# Side-chain substitutions in a minibinder against a DUF1289 domain-containing protein

The target is a bacterial DUF1289 domain-containing protein.

Target sequence: MNQSITTTKNRATKPGSIKPNTTEAMRSLLSEIRRCIPLDLPEASLCGGKCLGCSKKMLEMLDTEVCFWESRLDDEVPGLADLKSLQRLAERTHKILKRNQLV

Starting minibinder sequence: GSIDLSKDYEAAAERIAEIFRSGDRGAIEALREDLRRISSRDLRVLFYAFLIAEGVSERRAEFFLSRFLDQPSDEERVDFFLAAAEALQ

This is the structural model for those sequences.
């Protein structure tokens, strides 16, 4: 029994390392956002006058981007920057909602 | 020092971006007051010009604009504008 462990630093390409296209990645991200973030929270839940105003505006910005991509993915291809921007906005929004005990 | 936001939208858009890049909270509050003083029409045109100047595609800018127009008041439109400007940083 001979297990050859080859330590080569020069590997040009790995099988199966092809990244999914950005449209598929965006569909996945949009689905995860809707699963994790309550974009349709009633305004009464967001009225408090304290940090809750920040939650309202962040939810509005995130909802705008989510609805844009959901309506356009069939005829507009997102770039990598679009994915990163949406992911960052979703993460910031989720943190603010969690801080305010809305998730 | 009021900024004339209603006549030279490209210059105003550049100024707004500079204010947000600086993080100067006093300048941001002064901008809020300036935005409240211009007409609803000029605010809409400025918002669109700002989005384009920031590199937002025309399709995305039109979608943001529709949400801006759906805000319930000019006060909420100003707040939406400032939130978008912060988010684009």
């Amino acid at each position: 029994m001979n297990q050859s462990i080859t330590t080569t630093k020069n590997r040009a390409t790995k099988p199966g390392s092809i990244k999914p296209n950005t449209t598929e990645a965006m569909r996945s991200l949009l689905s995860e956002i809707r699963r994790c973030i309550p974009l349709d929270l009633p305004e009464a839940s967001l009225c408090g006058g304290k940090c809750l105003g920040c939650s309202k505006k962040m939810l509005e910005m995130l909802d705008t981007e989510v609805c844009f991509w959901e309506s356009r993915l069939d005829d507009e291809v997102p770039g990598l920057a679009d994915l990163k921007s949406l992911q960052r906005l979703a993460e910031r929004t989720h943190k603010i909602l969690k801080r305010n005990q809305l998730v | 020092g009021s900024i004339d936001l209603s006549k030279d939208y490209e210059a105003a858009a550049e100024r707004i971006a500079e204010i947000f890049r600086s993080g100067d909270r006093g300048a941001i509050e002064a901008l809020r007051e300036d935005l409240r003083r211009i007409s609803s029409r000029d605010l809409r045109v400025l918002f669109y010009a700002f989005l384009i100047a920031e590199g937002v595609s025309e399709r995305r800018a039109e979608f943001f604009l529709s949400r801006f127009l759906d805000q319930p008041s000019d006060e909420e439109r100003v707040d939406f504008f400032l939130a978008a400007a912060e988010a684009l940083q």

All structures and binding outcomes described here come from computational prediction, and none has been measured experimentally.

1. The first variant carries R59S in helix 4 of the binder, where the arginine rests against target F68 and lies close to the positively charged target R72. The substitution brings a predicted gain and is carried into the baseline, the best design so far. Serine keeps the contact with F68 and forms a hydrogen bond to target E76. Relief of charge repulsion and the new bond may both contribute.

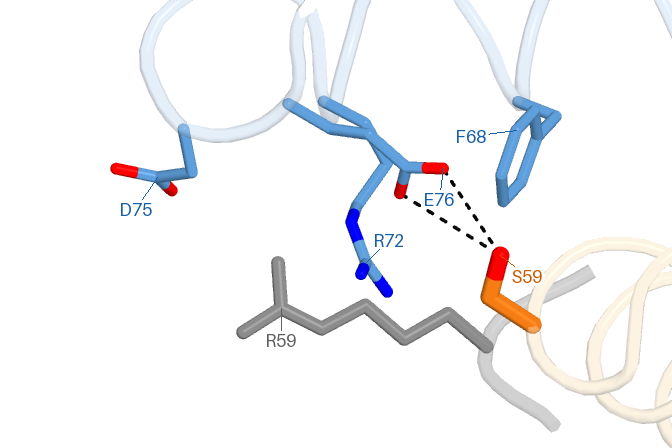
R59S is shown near target F68, R72, D75 and E76, with the old side chain in gray, the new one in orange and target residues in blue. In every panel, a dashed line is a polar contact in that particular model; the text follows the consensus of the predictions, so the two can differ.

2. A83E replaces a helix 5 alanine that sits against target K57 and M61. This variant ranks worse, and alanine stays. Glutamate touches the same residues but makes no salt bridge with K57, so it probably pays the cost of partly burying a charge beside methionine without compensation.

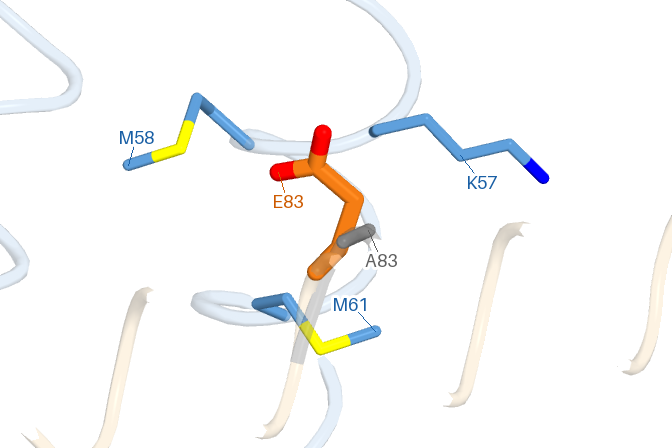
Binder A83E is shown with target K57, M58 and M61.

3. In helix 4, binder F63 lies across target T64, C67 and F68. Its substitution by leucine, F63L, is predicted to be severely damaging and is discarded. The calculation finds no reliable placement for the binder, leaving no new contacts to interpret. Leucine is hydrophobic too, which suggests that this patch needs the broad, flat surface of the ring.

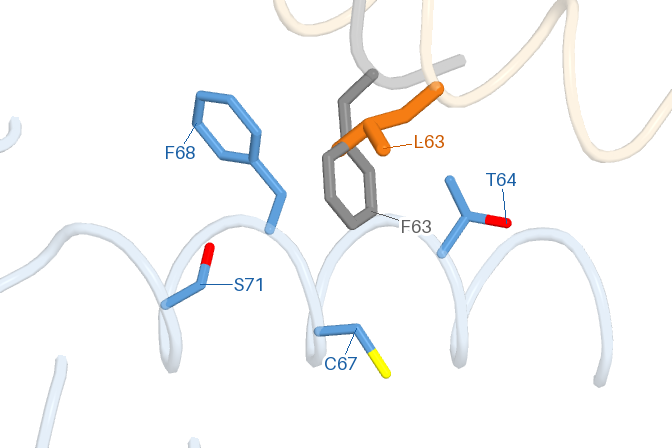
Position 63 of the binder, carrying F63L, is drawn with target T64, C67, F68 and S71.

4. F80E puts a carboxylate in place of the helix 5 phenylalanine that contacts target M61. A large predicted loss follows, and the baseline is unchanged. The binding mode becomes uncertain. Loss of the ring's packing against methionine is a likely cause, and a negative charge near target E60 could add to the penalty.

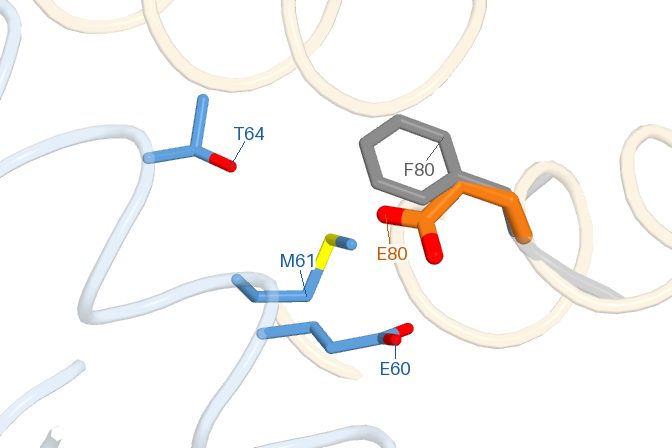
The F80E variant is laid onto the earlier design's pose, beside target E60, M61 and T64.

5. Binder R67, in helix 4, forms a salt bridge with target D63, hydrogen-bonds to T64 and lies along T64 and C67. The R67W variant ranks far worse and is set aside. No dependable complex emerges. Tryptophan cannot pair with the aspartate, and its rigid ring is probably a poor substitute for a flexible chain with a polar tip.

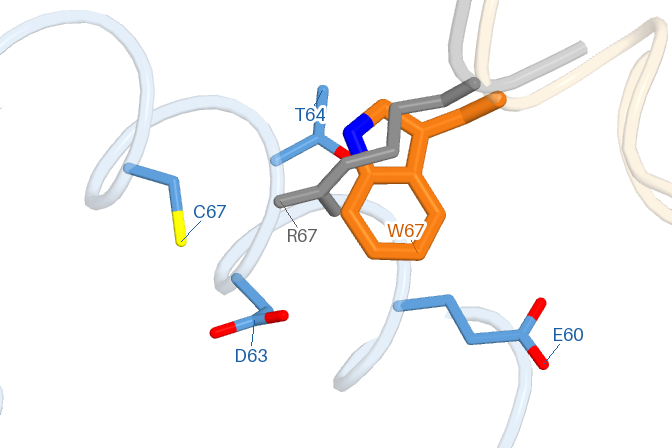
Target E60, D63, T64 and C67 are drawn around the binder substitution R67W.

6. A84I enlarges a helix 5 alanine that only grazes target M61. The calculation strongly disfavors it, so alanine is retained. The position of the binder can no longer be predicted with assurance. There may be too little room for a branched side chain, and isoleucine also supports a helix less well than alanine does.

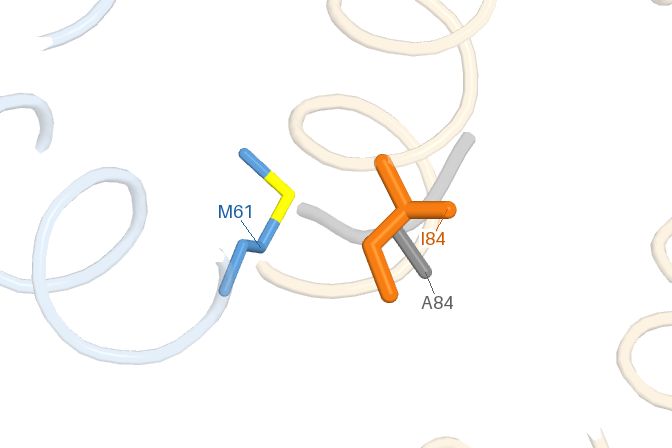
Binder A84I is shown beside target M61.

7. R67K exchanges the arginine that engages target D63, T64 and C67 for another basic residue. The result is a predicted loss, and arginine remains. Lysine makes only a marginal contact with T64, without the salt bridge or hydrogen bond, and a new contact between binder D79 and target K57 does not make up the difference. Positive charge alone thus seems insufficient. The reach and hydrogen-bonding geometry of the guanidinium group probably matter.

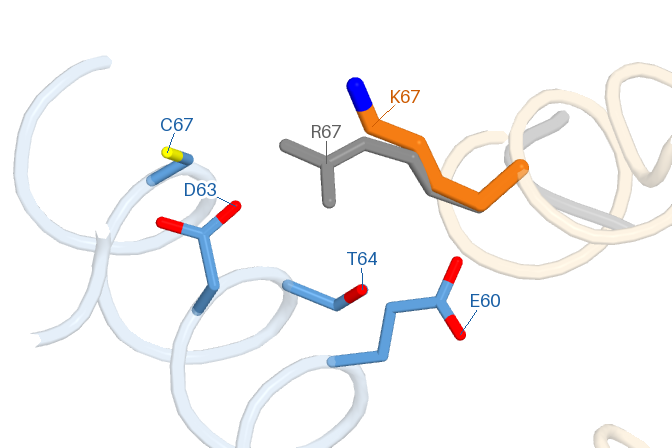
The R67K substitution appears with target E60, D63, T64 and C67.

8. F68M alters the binder's own F68, a helix 4 residue with no persistent contact with the target. The variant is favored by the calculation and becomes the baseline. Methionine makes no persistent contact either, although a backbone hydrogen bond appears between binder Q89 and target R88. A small adjustment of the binder's internal packing could be responsible, but the local contacts do not explain the gain.

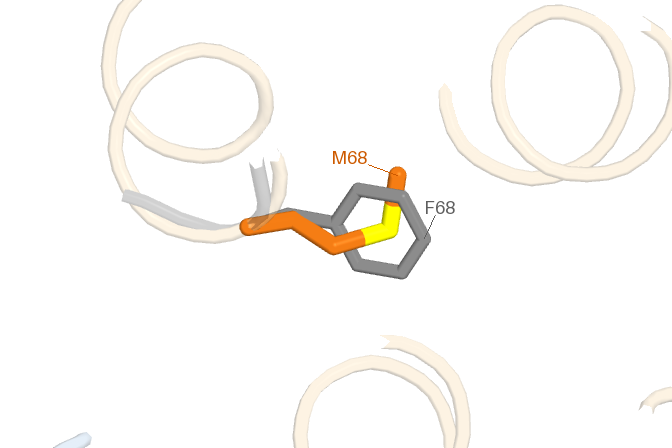
Binder F68M is shown with no target residue close enough to draw.

9. I3M changes a loop residue near the binder's N-terminus that does not engage the target. It is predicted to be tolerated, with essentially no change in rank, and is not adopted. Methionine likewise stays clear of the target, consistent with this position having little part in recognition.

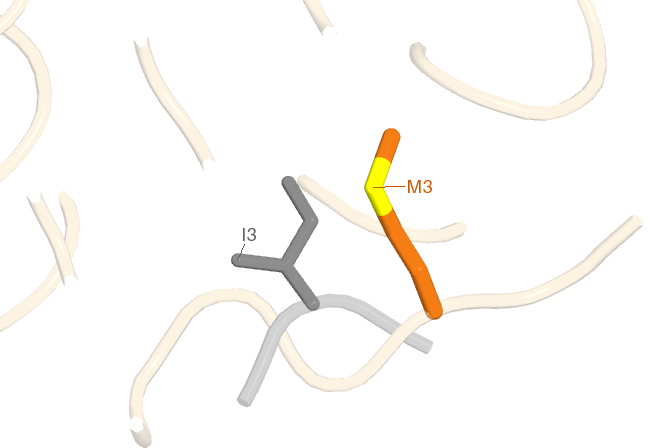
The I3M site of the binder has no target residue near enough to be drawn.

10. Binder Q71, in the loop after helix 4, hydrogen-bonds to target E60. Replacing it with lysine, Q71K, is predicted to be advantageous, and the substitution joins the baseline. The hydrogen bond becomes a salt bridge with the same glutamate. The gain probably comes from adding charge complementarity where a polar side chain already reaches an acidic partner.

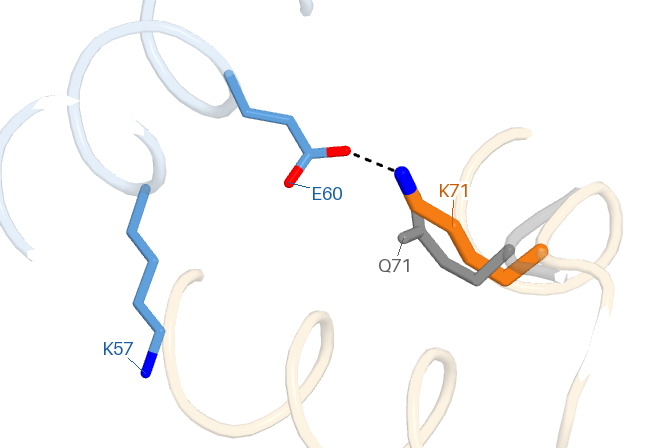
Binder Q71K is shown with target K57 and E60.

11. F50Y adds a hydroxyl group to a helix 3 residue that has no lasting target contact. The variant ranks about level with the baseline, which keeps phenylalanine. Tyrosine does not engage the target either. Elsewhere, binder E86 gains a salt bridge with target R92, and binder R32 moves away from the like-charged target K57. Both changes look helpful, yet they yield no net predicted benefit, so an attractive contact need not mean a better design.

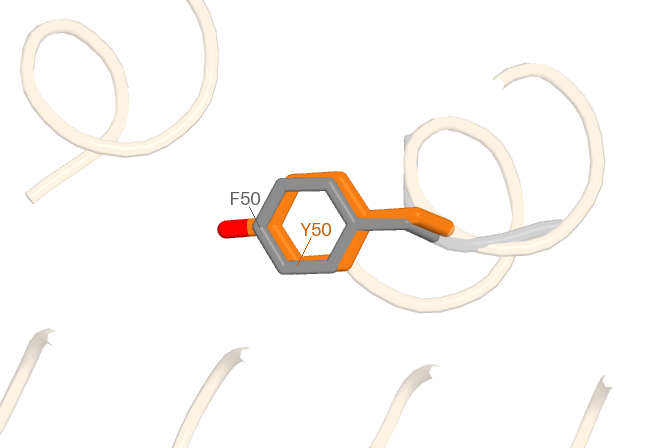
F50Y is shown in the binder, with no target residue within drawing range.

12. K71Y places tyrosine at the loop position where lysine now pairs with target E60. The predicted loss is large, and lysine is kept. Tyrosine hydrogen-bonds to E60, but the salt bridge is gone and binder F80 loses its contact with that glutamate. Since the original glutamine also offered only a hydrogen bond, the missing charge may be just part of the explanation. The bulky ring may also disturb neighboring packing.

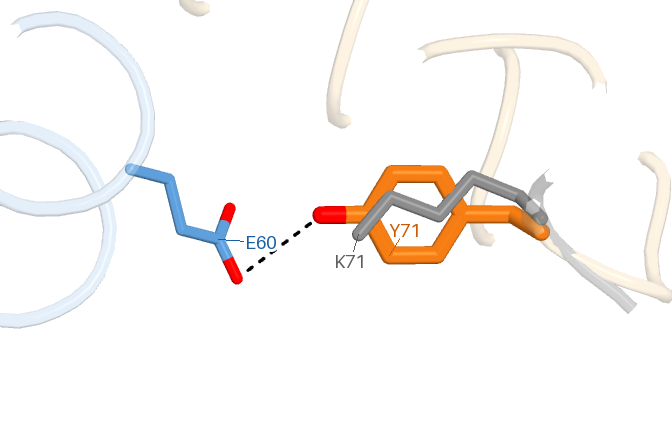
Binder K71Y is drawn next to target E60.

13. F80H introduces a smaller, polar ring at a helix 5 position that, in the current baseline, contacts both target E60 and M61. The calculation strongly disfavors this variant, and it is dropped. Histidine still touches M61 and forms a hydrogen bond to E60. That bond apparently cannot replace the larger nonpolar face of phenylalanine.

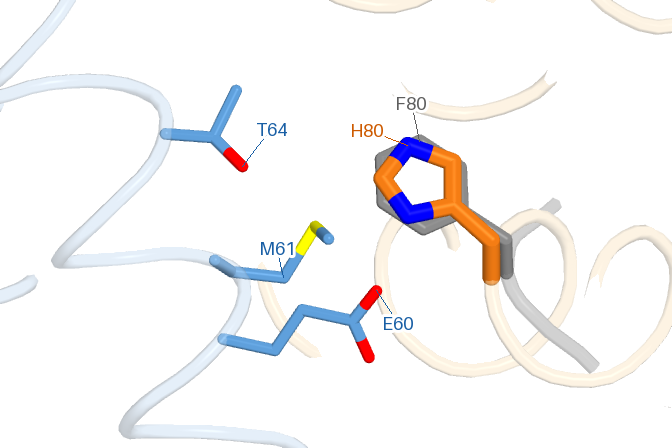
The F80H substitution is shown with target E60, M61 and T64.

14. A84V puts valine in place of the alanine that lightly touches target M61. It ranks far below the baseline and is not retained. As with isoleucine, the predicted arrangement of the chains is unreliable. Both residues branch at the β-carbon, so these variants cannot distinguish crowding from an effect on the helix.

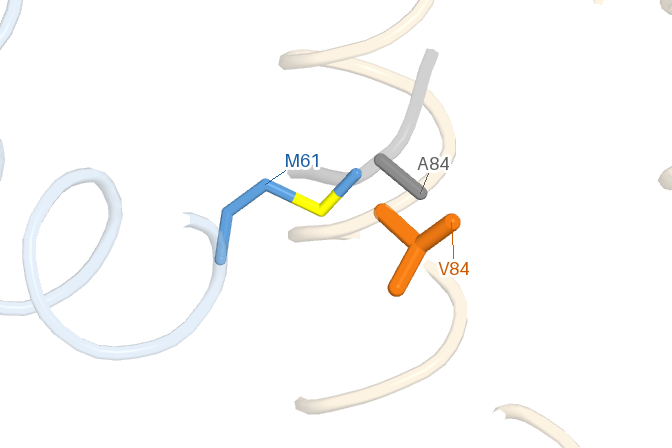
Target M61 is drawn beside the binder substitution A84V.

15. F63I replaces the ring that covers target T64, C67 and F68 with a β-branched aliphatic side chain. The substitution is predicted to be severely damaging, and phenylalanine stays. Again no well-defined binding mode is found. The similar results for leucine and isoleucine point to a need for aromatic size and shape beyond simple hydrophobicity.

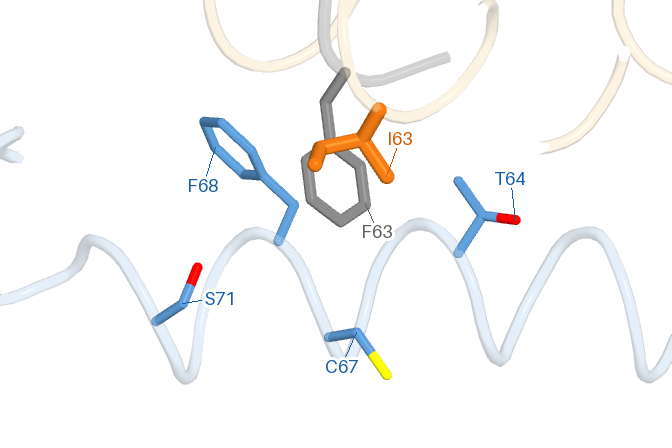
Binder F63I appears with target T64, C67, F68 and S71.

16. F80M substitutes a flexible, nonpolar chain for the ring lying against target E60 and M61. The variant suffers a large predicted loss and is discarded. Methionine only brushes E60, while binder F64 and A84 now pack against target M61. Binder R67 loses its hydrogen bond to target T64, and binder R32 is no longer near target K57. These shifts suggest that the ring helps set how the whole binder sits on the target.

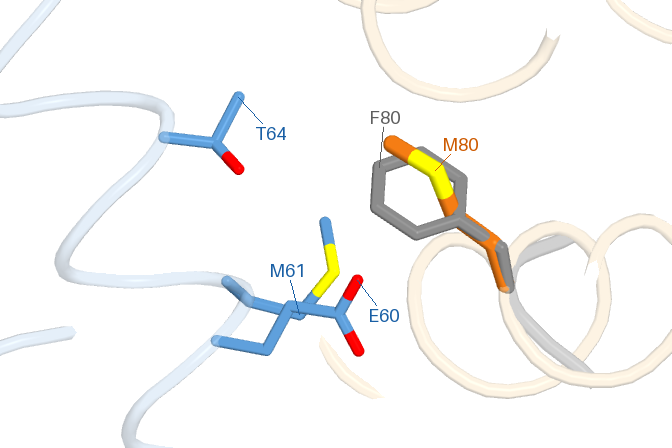
Binder F80M is drawn with target E60, M61 and T64.

17. F80L puts leucine at the same site, in place of phenylalanine's contacts with target E60 and M61. It ranks far worse, leaving the baseline intact. Leucine retains only a faint contact with E60, and the backbone hydrogen bond from binder Q89 to target R88 disappears. Charged, polar and aliphatic replacements all fare badly here, suggesting that the site needs a ring that is both large and nonpolar.

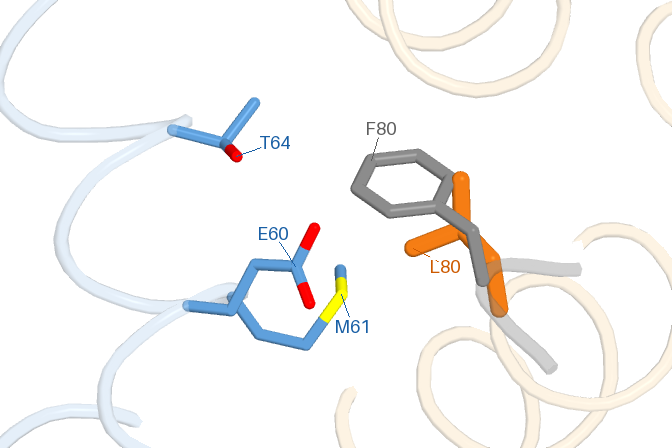
The F80L substitution is shown beside target E60, M61 and T64.

18. K71L exchanges the loop lysine paired with target E60 for a nonpolar residue. It is disfavored by the calculation, though less sharply than tyrosine, and is not carried forward. Leucine scarcely reaches E60, and the missing salt bridge is the likely cost. That it outranks tyrosine, which does hydrogen-bond, supports the idea that the aromatic ring carries an additional penalty.

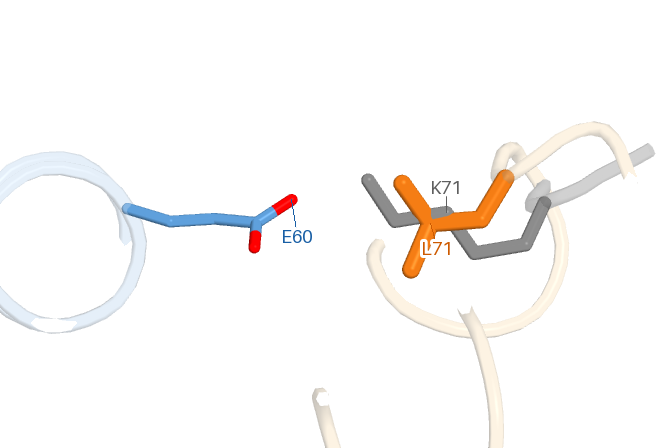
Binder K71L is shown with target E60.

19. Binder R60, in helix 4, forms salt bridges with target E65 and D82 and rests against target F68 and W69. R60Y produces a large predicted loss, so arginine is retained. Tyrosine hydrogen-bonds to E65 and packs against E65 and F68, but the salt bridges and the W69 contact are lost. Arginine probably suits this site because it can satisfy the carboxylates while lying against the aromatic rings.

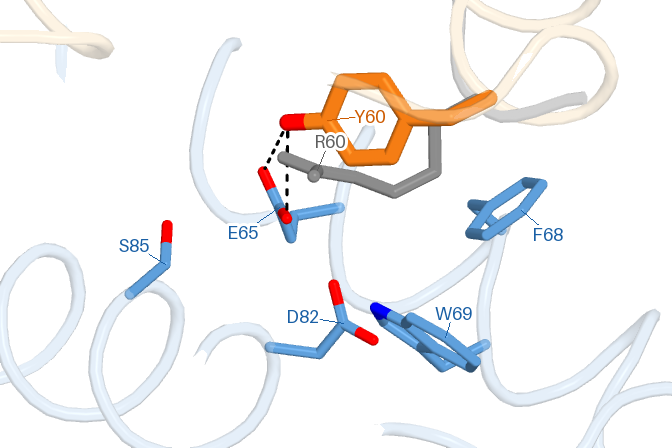
Binder R60Y is drawn with target E65, F68, W69, D82 and S85.

The best design overall is the variant from trial 10, which combines R59S, F68M and Q71K. It ranks far better than the starting design, and its interface is predicted with confidence.

Final minibinder sequence: GSIDLSKDYEAAAERIAEIFRSGDRGAIEALREDLRRISSRDLRVLFYAFLIAEGVSESRAEFFLSRMLDKPSDEERVDFFLAAAEALQ

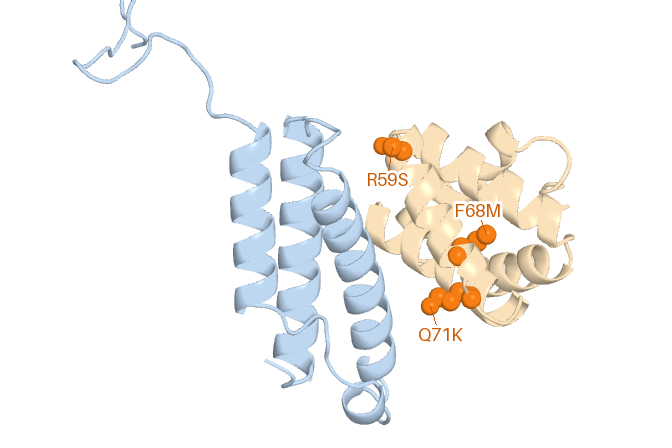
The final complex is shown with the target in pale blue, the binder in pale orange and the side chains that differ from the start as orange spheres.

The predictions favor a binder that covers the helical target surface from K57 to W69 with aromatic rings flanked by basic side chains. Binder helices 4 and 5 carry most of this interface. Phenylalanine is preferred at binder position 63, against target T64, C67 and F68, and at position 80, against target E60 and M61. Binder F64 also lies against target T64 and E65, although it is not varied here. The acidic target residues are best met by binder R60 for E65 and D82, R67 for D63, and K71 for E60.

Small side chains are favored at binder position 59, where serine avoids repulsion from target R72 and bonds to target E76, and at positions 83 and 84, where alanine sits beside target M61. Methionine is preferred to phenylalanine at binder position 68, apparently for indirect reasons. The calculations argue against smaller or polar replacements for F80, aliphatic replacements for F63, aromatic rings in place of the salt-bridging residues, lysine at 67, leucine at 71, glutamate at 83 and β-branching at 84.